The target is an IS200/IS605 family transposase from Planctomycetia.

Target sequence: MASTFTCLDYHVVFSTKYRKPSIQEALRQELYQYLGGIVRAEHGCLREIGGMPDHLHLLVGIPPTIAVSDAIRVFKTNSSKWVNERGDQIGKFQWQPGFAAFTVSVSQREVVSQYVRNQQEHHRQRSFQEEFLGLLKRHQIEYDPKYVFEQEHVG

Starting minibinder sequence: QEKKYTKKEFKKEFKRSMKIYEKEMKKGIPKEMLEDMAFILEAMAEFIELIEGADEDEEFTVYITDLESIVQ

Predicted structure:
């Protein structure tokens, strides 16, 4: 009975090139549906998807027999090709080459799912600096404000 | 590239990554490189928030784009 293996869950995040807000509302719904199809074709399970106009979050189950980086590469390559083939975008749609993926335990699945869902509602427009400063404050991580706002610093 | 971290180890990695970002920002590197680094840092920050309630001994597998590769 070793083979009732289930997918491992990952919180996956990737962004448009230059963080352009290319994922407008009409495209967003169709893109999310298309990504669901890609995930199923890779034998995964898309549990939650959400995001902003410039990036998206997946809570996705990926079988451990599939390399995570390969799965994400397929997600990004096929989705960007599909967007560009629609012919209704101004300019080329591209993802940045980078991504992040983190394992999500069964006990954390619902918390992460709600976070991905609420992210769409709570983070409509935030600068990277605003998100960073909020996180640093919440976790009491020291930083020099000059590095965030000015080029000069005493090391 | 797969790495395993506890909460504490990952927060330490985030702090290290923040210092790399601050250093490159001070150098005035191209905006697109800063945006790539910022995206990775944002993703790490979100993960830290999500795992704050986890046990100190719990390990998480992380796959992220290496910040060094962004500036190389």
């Amino acid at each position: 009975m070793a083979s009732t293996f289930t997918c491992l869950d990952y919180h996956v995040v990737f962004s448009t090139k230059y963080r352009k807000p290319s994922i407008q509302e009409a495209l967003r719904q169709e893109l999310y549906q298309y990504l669901g199809g890609i995930v199923r074709a890779e034998h995964g399970c898309l549990r939650e998807i959400g995001g902003m106009p410039d990036h998206l979050h997946l809570l996705v189950g990926i079988p451990p027999t599939i390399a995570v980086s390969d799965a994400i590469r397929v997600f990004k390559t096929n989705s960007s090709k599909w967007v560009n083939e629609r012919g209704d975008q101004i300019g080329k749609f591209q993802w940045q080459p980078g991504f992040a993926a983190f394992t999500v335990s069964v006990s954390q699945r619902e918390v992460v799912s709600q976070y991905v869902r609420n992210q769409q509602e709570h983070h409509r427009q935030r600068s990277f600096q605003e998100e960073f400063l909020g996180l640093l404050k919440r976790h009491q991580i020291e930083y020099d404000p000059k590095y965030v706002f000015e080029q000069e610093h005493v090391g | 590239q797969e790495k395993k971290y506890t909460k504490k180890e990952f927060k330490k990695e985030f702090k290290r990554s923040m210092k790399i970002y601050e250093k490159e920002m001070k150098k005035g590197i191209p905006k697109e490189m800063l945006e790539d680094m910022a995206f990775i840092l944002e993703a790490m920050a979100e993960f830290i928030e999500l795992i704050e309630g986890a046990d100190e001994d719990e390990e998480f597998t992380v796959y992220i784009t290496d910040l060094e590769s962004i500036v190389q």

All structures and binding outcomes described here are computational predictions, and none has been measured.

The first variant combines L41->F and E42->V in the binder's second helix, and predicted binding is essentially unchanged. F41 rests against target F132, which leucine only grazes. V42 keeps contact with target F128 and adds F132, but gives up the salt bridge to target R19, which binder E35 takes over. The starting design remains the current lead.

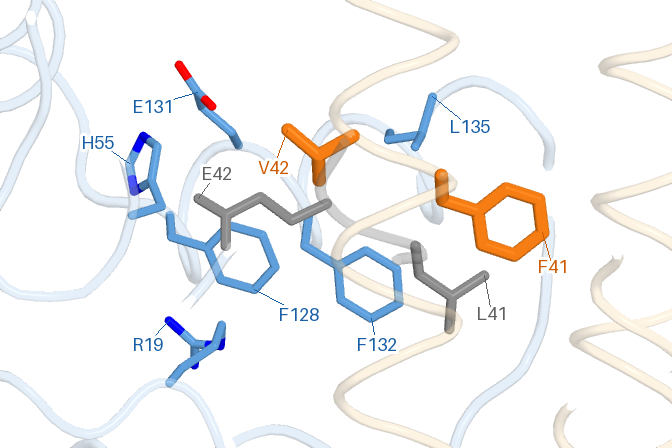
L41->F and E42->V are shown near target R19, F128 and F132, with old side chains gray, new ones orange and target residues blue. The close-ups each come from a single predicted structure, whose polar contacts are dashed; the description keeps to bonds found in a majority of the models.

The mutation I64->L, in the binder's second strand, is predicted to be tolerated, without displacing the lead. Both isomers lie against target A100 and F102, suggesting that this hydrophobic patch accepts either branching pattern.

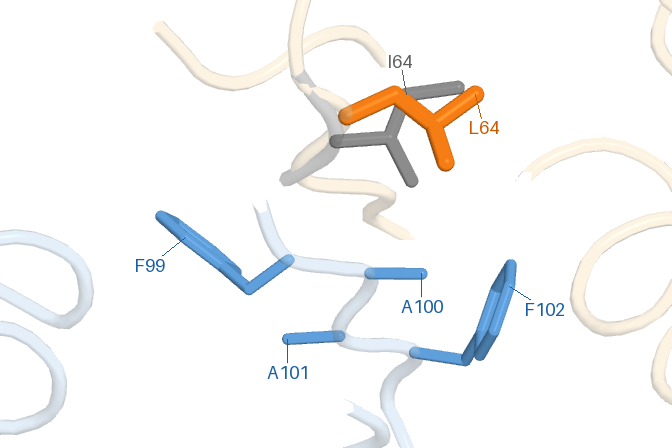
I64->L is shown beside target A100 and F102.

Pairing A43->W in the second helix with Y63->M in the second strand gives a poorer predicted binder. In the lead, A43 just reaches target A100 and F102, while Y63 contacts target Y10 and V68 and forms a backbone hydrogen bond with A101. The variant cannot be placed reliably on the target. Tryptophan may be too bulky for the space alanine occupies, but the two effects cannot be separated.

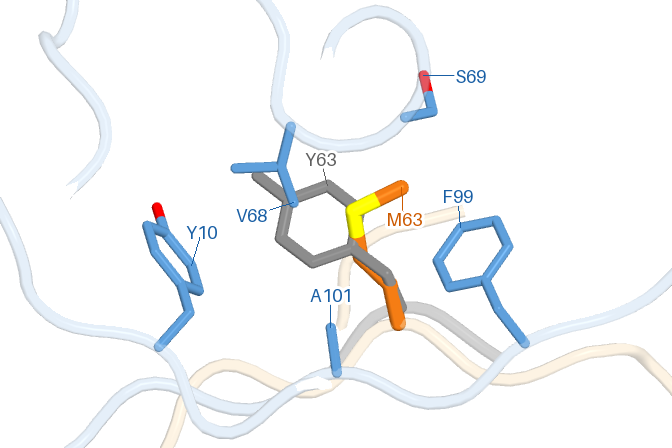
Y63->M is shown with target Y10, V68 and A101.

With K27->Y in the first helix and E46->K in the second, predicted affinity stays about level, and neither is retained. Position 27 makes no consistent target contact either way. Binder E46 lies near the like charge of target E131, whereas K46, in a shifted pose, touches target Y115 but approaches R126. The reversal may simply exchange one repulsion for another.

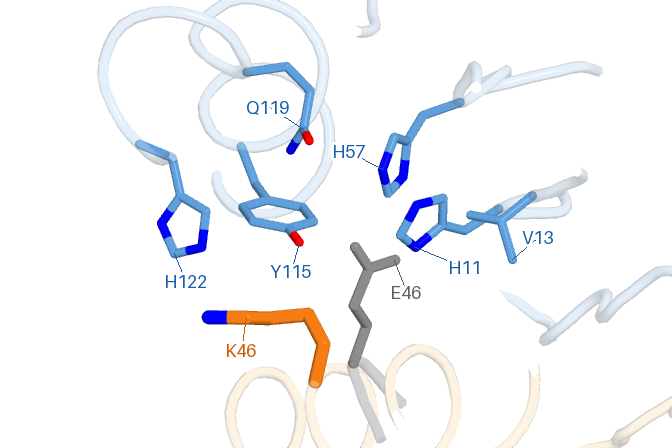
E46->K is shown with target H11, Y115 and H122.

Predicted binding is likewise unchanged by K26->F in the first helix, so the lead stands. The lysine lies against target Y147, while the phenylalanine finds no lasting partner, which suggests that this contact contributes little.

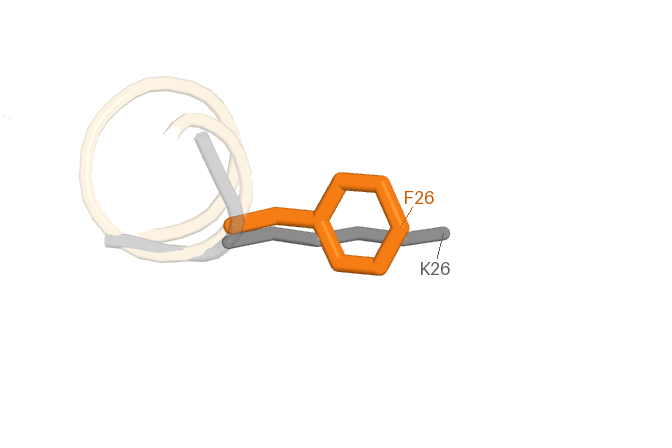
K26->F is shown with the old binder overlaid on the new pose and no target residue close enough to draw.

Shortening a binder loop residue through E52->D makes no appreciable difference by the score and is not kept. Both acids touch target H139, so the extra reach of glutamate appears unnecessary.

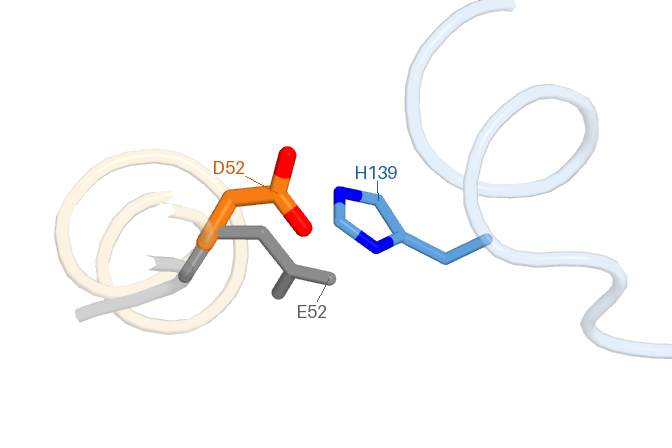
E52->D is shown next to target H139.

The second-helix mutation L50->I is predicted to be tolerated but brings no advance. The side chain moves from target Y115 to V112, and binder E46 gains a hydrogen bond to Y115. One hydrophobic contact seems to substitute for the other.

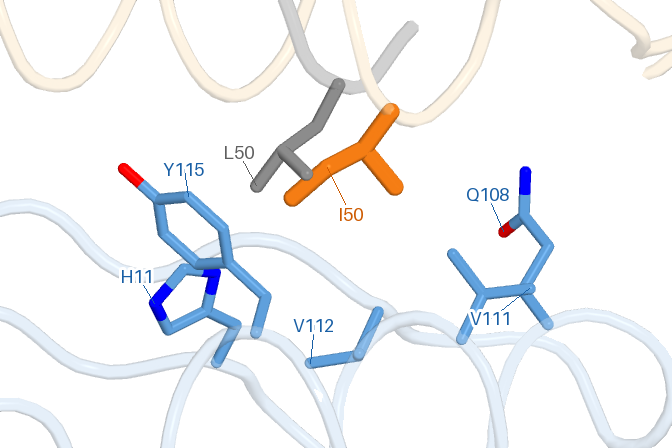
L50->I is shown with target V112 and Y115.

Made alone, L41->F leaves predicted affinity about where it was, and the lead keeps leucine. The ring again makes fuller contact with target F132, but this added packing brings no evident benefit.

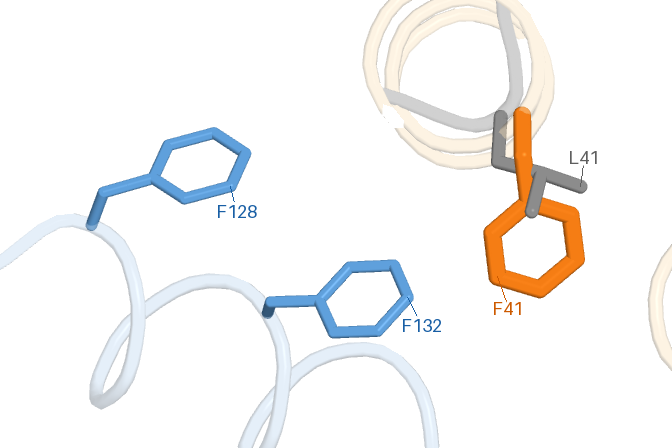
L41->F is shown beside target F128 and F132.

Predicted affinity falls with I40->A in the second helix. Isoleucine rests on target F99, whereas alanine loses steady contact with the target, and binder T65 also loses its hydrogen bonds to the F99 backbone. The larger side chain plausibly both covers F99 and steadies the neighbouring backbone pairing, and it stays in place.

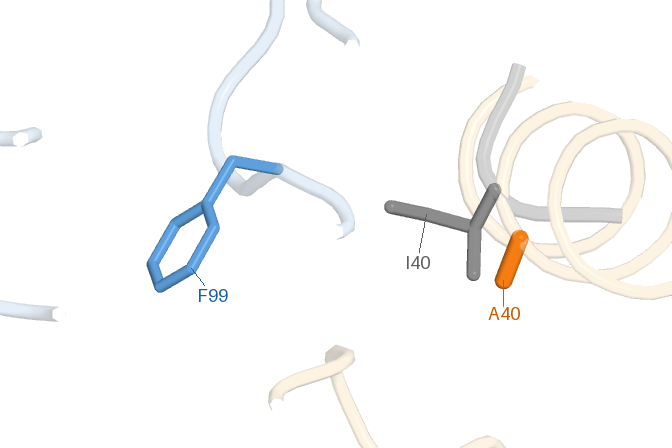
I40->A is shown with target F99.

The variant carrying T61->S, in the second strand, is superior by the score and becomes the current lead. Serine preserves threonine's contact and backbone hydrogen bonds with target T103. Binder E46 gains a hydrogen bond to target Y115 and binder F60 leaves target Q108, but both shifts also occur in variants with unchanged outcomes. The contacts therefore do not explain the gain.

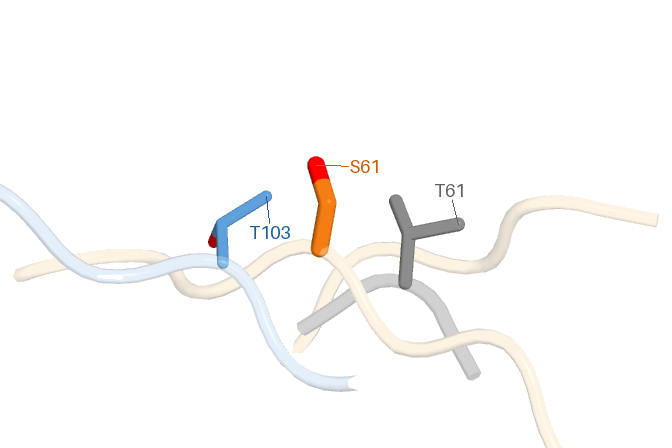
T61->S is shown beside target T103.

Together, K31->D and F39->H in the second helix sharply reduce predicted binding. Position 31 has no regular target partner before or after. Binder F39 sits among target V13, F14, S15, R19 and H55; histidine keeps F14 and S15, hydrogen bonds to S15 and reaches Q96, but loses the rest. A smaller, more polar ring probably fills this site less well, although a contribution from D31 cannot be excluded.

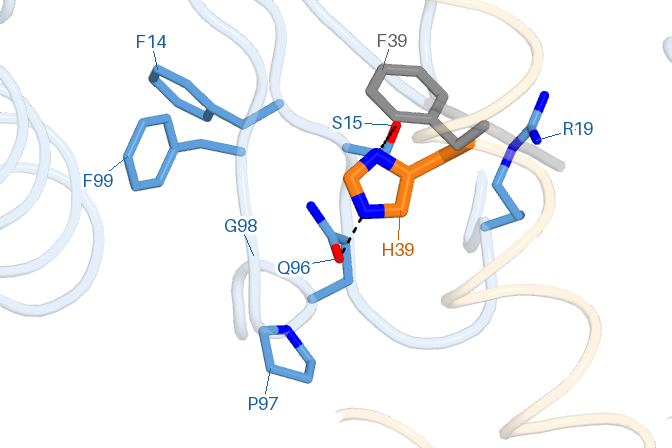
F39->H is shown with target F14, S15, R19 and Q96.

Combining Y63->E and I64->V in the second strand produces a much better predicted binder, which takes over as the current lead. E63 keeps the backbone pairing with target A101 and contact with V68 and F99, but releases target Y10. Binder E2 now hydrogen bonds to that tyrosine and also touches V68. V64 still lies against target A100 and F102. Removing the ring may make room for E2, and valine suits a strand, but neither mutation can be credited alone.

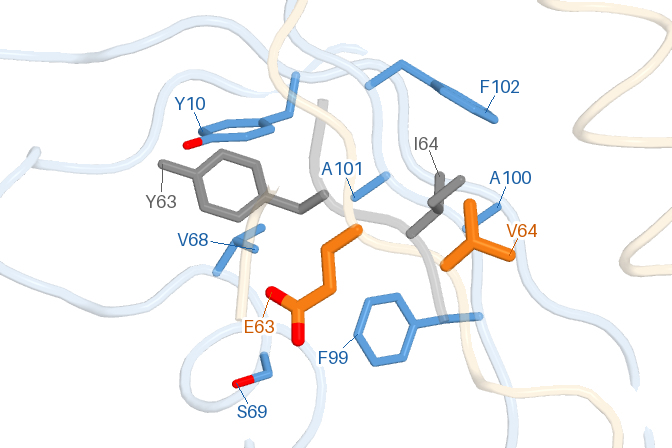
Y63->E and I64->V are shown with target Y10, V68, F99, A100 and F102.

The mutation T65->N, just past the binder's second strand, is predicted to be strongly damaging. Asparagine still touches target G98 and hydrogen bonds to the backbone of F99, but the main-chain pairing with F99 disappears. The branched side chain of threonine, which the lead retains, may help hold the extended conformation that this pairing needs.

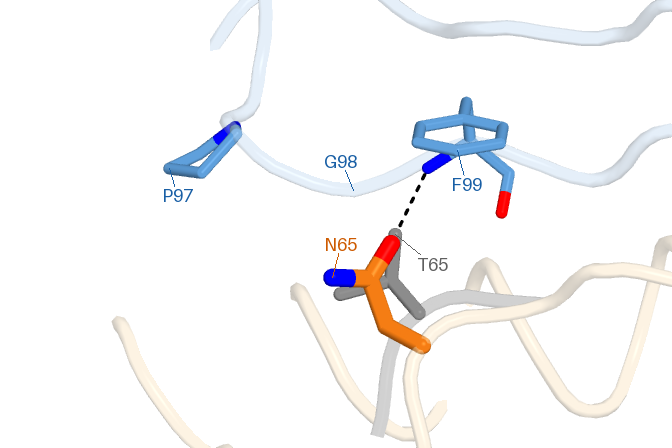
T65->N is shown with target P97, G98 and F99.

Predicted binding is improved by D36->E in the second helix, and this variant becomes the current lead. Aspartate contacts target Y18 and hydrogen bonds to its backbone. Glutamate instead lies along target Q96, P97 and G98 and bonds to the G98 backbone, while the binder's main-chain bond to Q96 persists. The additional methylene appears to permit a closer fit to this loop.

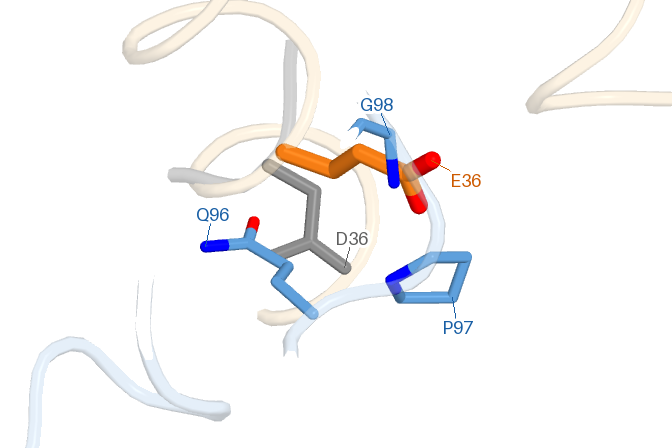
D36->E is shown near target Q96, P97 and G98, with the old binder overlaid on the new pose.

With L41->Y, predicted affinity falls steeply. Leucine only brushes target F132 and L135, whereas tyrosine lies against F132; elsewhere, binder L50 loses target Y115. Because phenylalanine makes the same F132 contact without penalty, the hydroxyl may be poorly accommodated in these hydrophobic surroundings. That comparison is tentative, since phenylalanine was tested in the starting design.

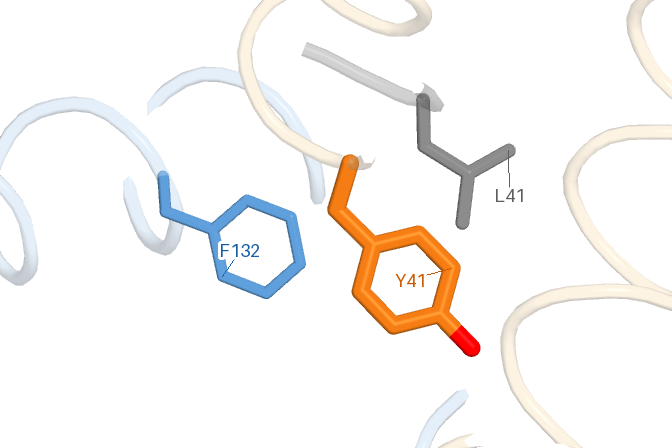
L41->Y is shown beside target F132.

A variant with K15->E in the first helix and F47->L in the second is far inferior by the score. K15 has no stable target contact in the lead, and E15 only skims target H139. Leucine, like phenylalanine, touches target F102, so the contacts offer little explanation. Reduced aromatic packing is a possible cause, but so is the charge reversal.

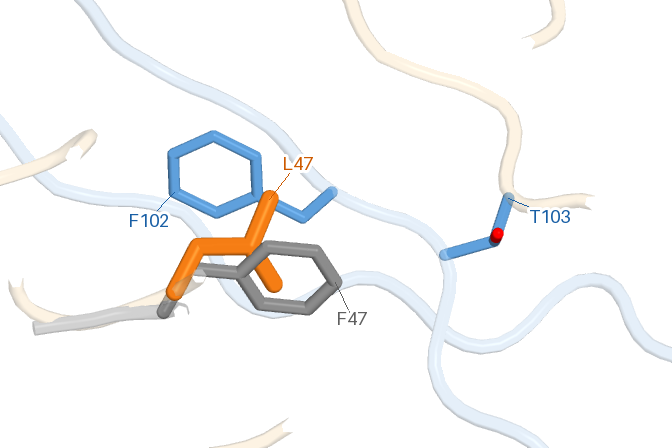
F47->L is shown with target F102 and T103.

The best design overall carries D36->E, T61->S, Y63->E and I64->V. It is a far better predicted binder than the starting design, and its interface is modelled with confidence.

Final sequence: QEKKYTKKEFKKEFKRSMKIYEKEMKKGIPKEMLEEMAFILEAMAEFIELIEGADEDEEFSVEVTDLESIVQ

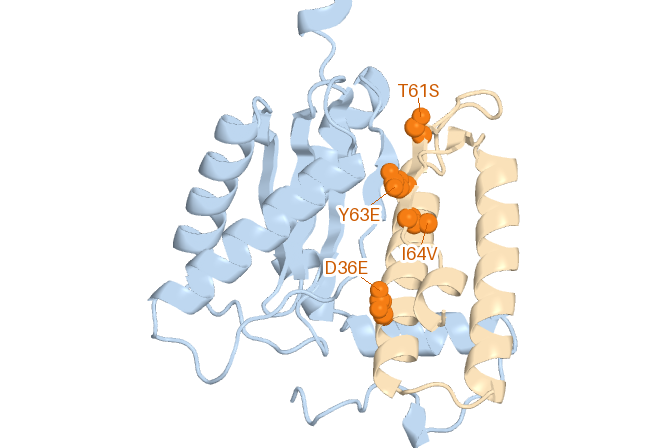
The final complex is shown with the target pale blue, the binder pale orange and the side chains that differ from the start as orange spheres.

For this target, the predictions favor a binder whose residues 61 to 65 pair through their backbone with target F99, A101 and T103. The preferred side chains along this segment are serine at 61, glutamate at 63 together with valine at 64, and threonine at 65. This arrangement leaves target Y10 available to binder E2, while binder F10, F47, V62 and V64 gather around target F102.

In the second helix, the predictions favor glutamate at 36 for the target's Q96 to G98 loop, a substantial hydrophobic residue at 40 against target F99, and leucine or phenylalanine at 41 near target F132. Phenylalanine at 39 and 47 and alanine at 43 also appear worth keeping, although that evidence comes from paired mutations. Binder positions 26, 46, 50 and 52 accept the replacements tried with no predicted benefit. The changes to avoid, by these predictions, are alanine at 40, tyrosine at 41 and asparagine at 65, along with the pairs A43->W with Y63->M, K31->D with F39->H, and K15->E with F47->L.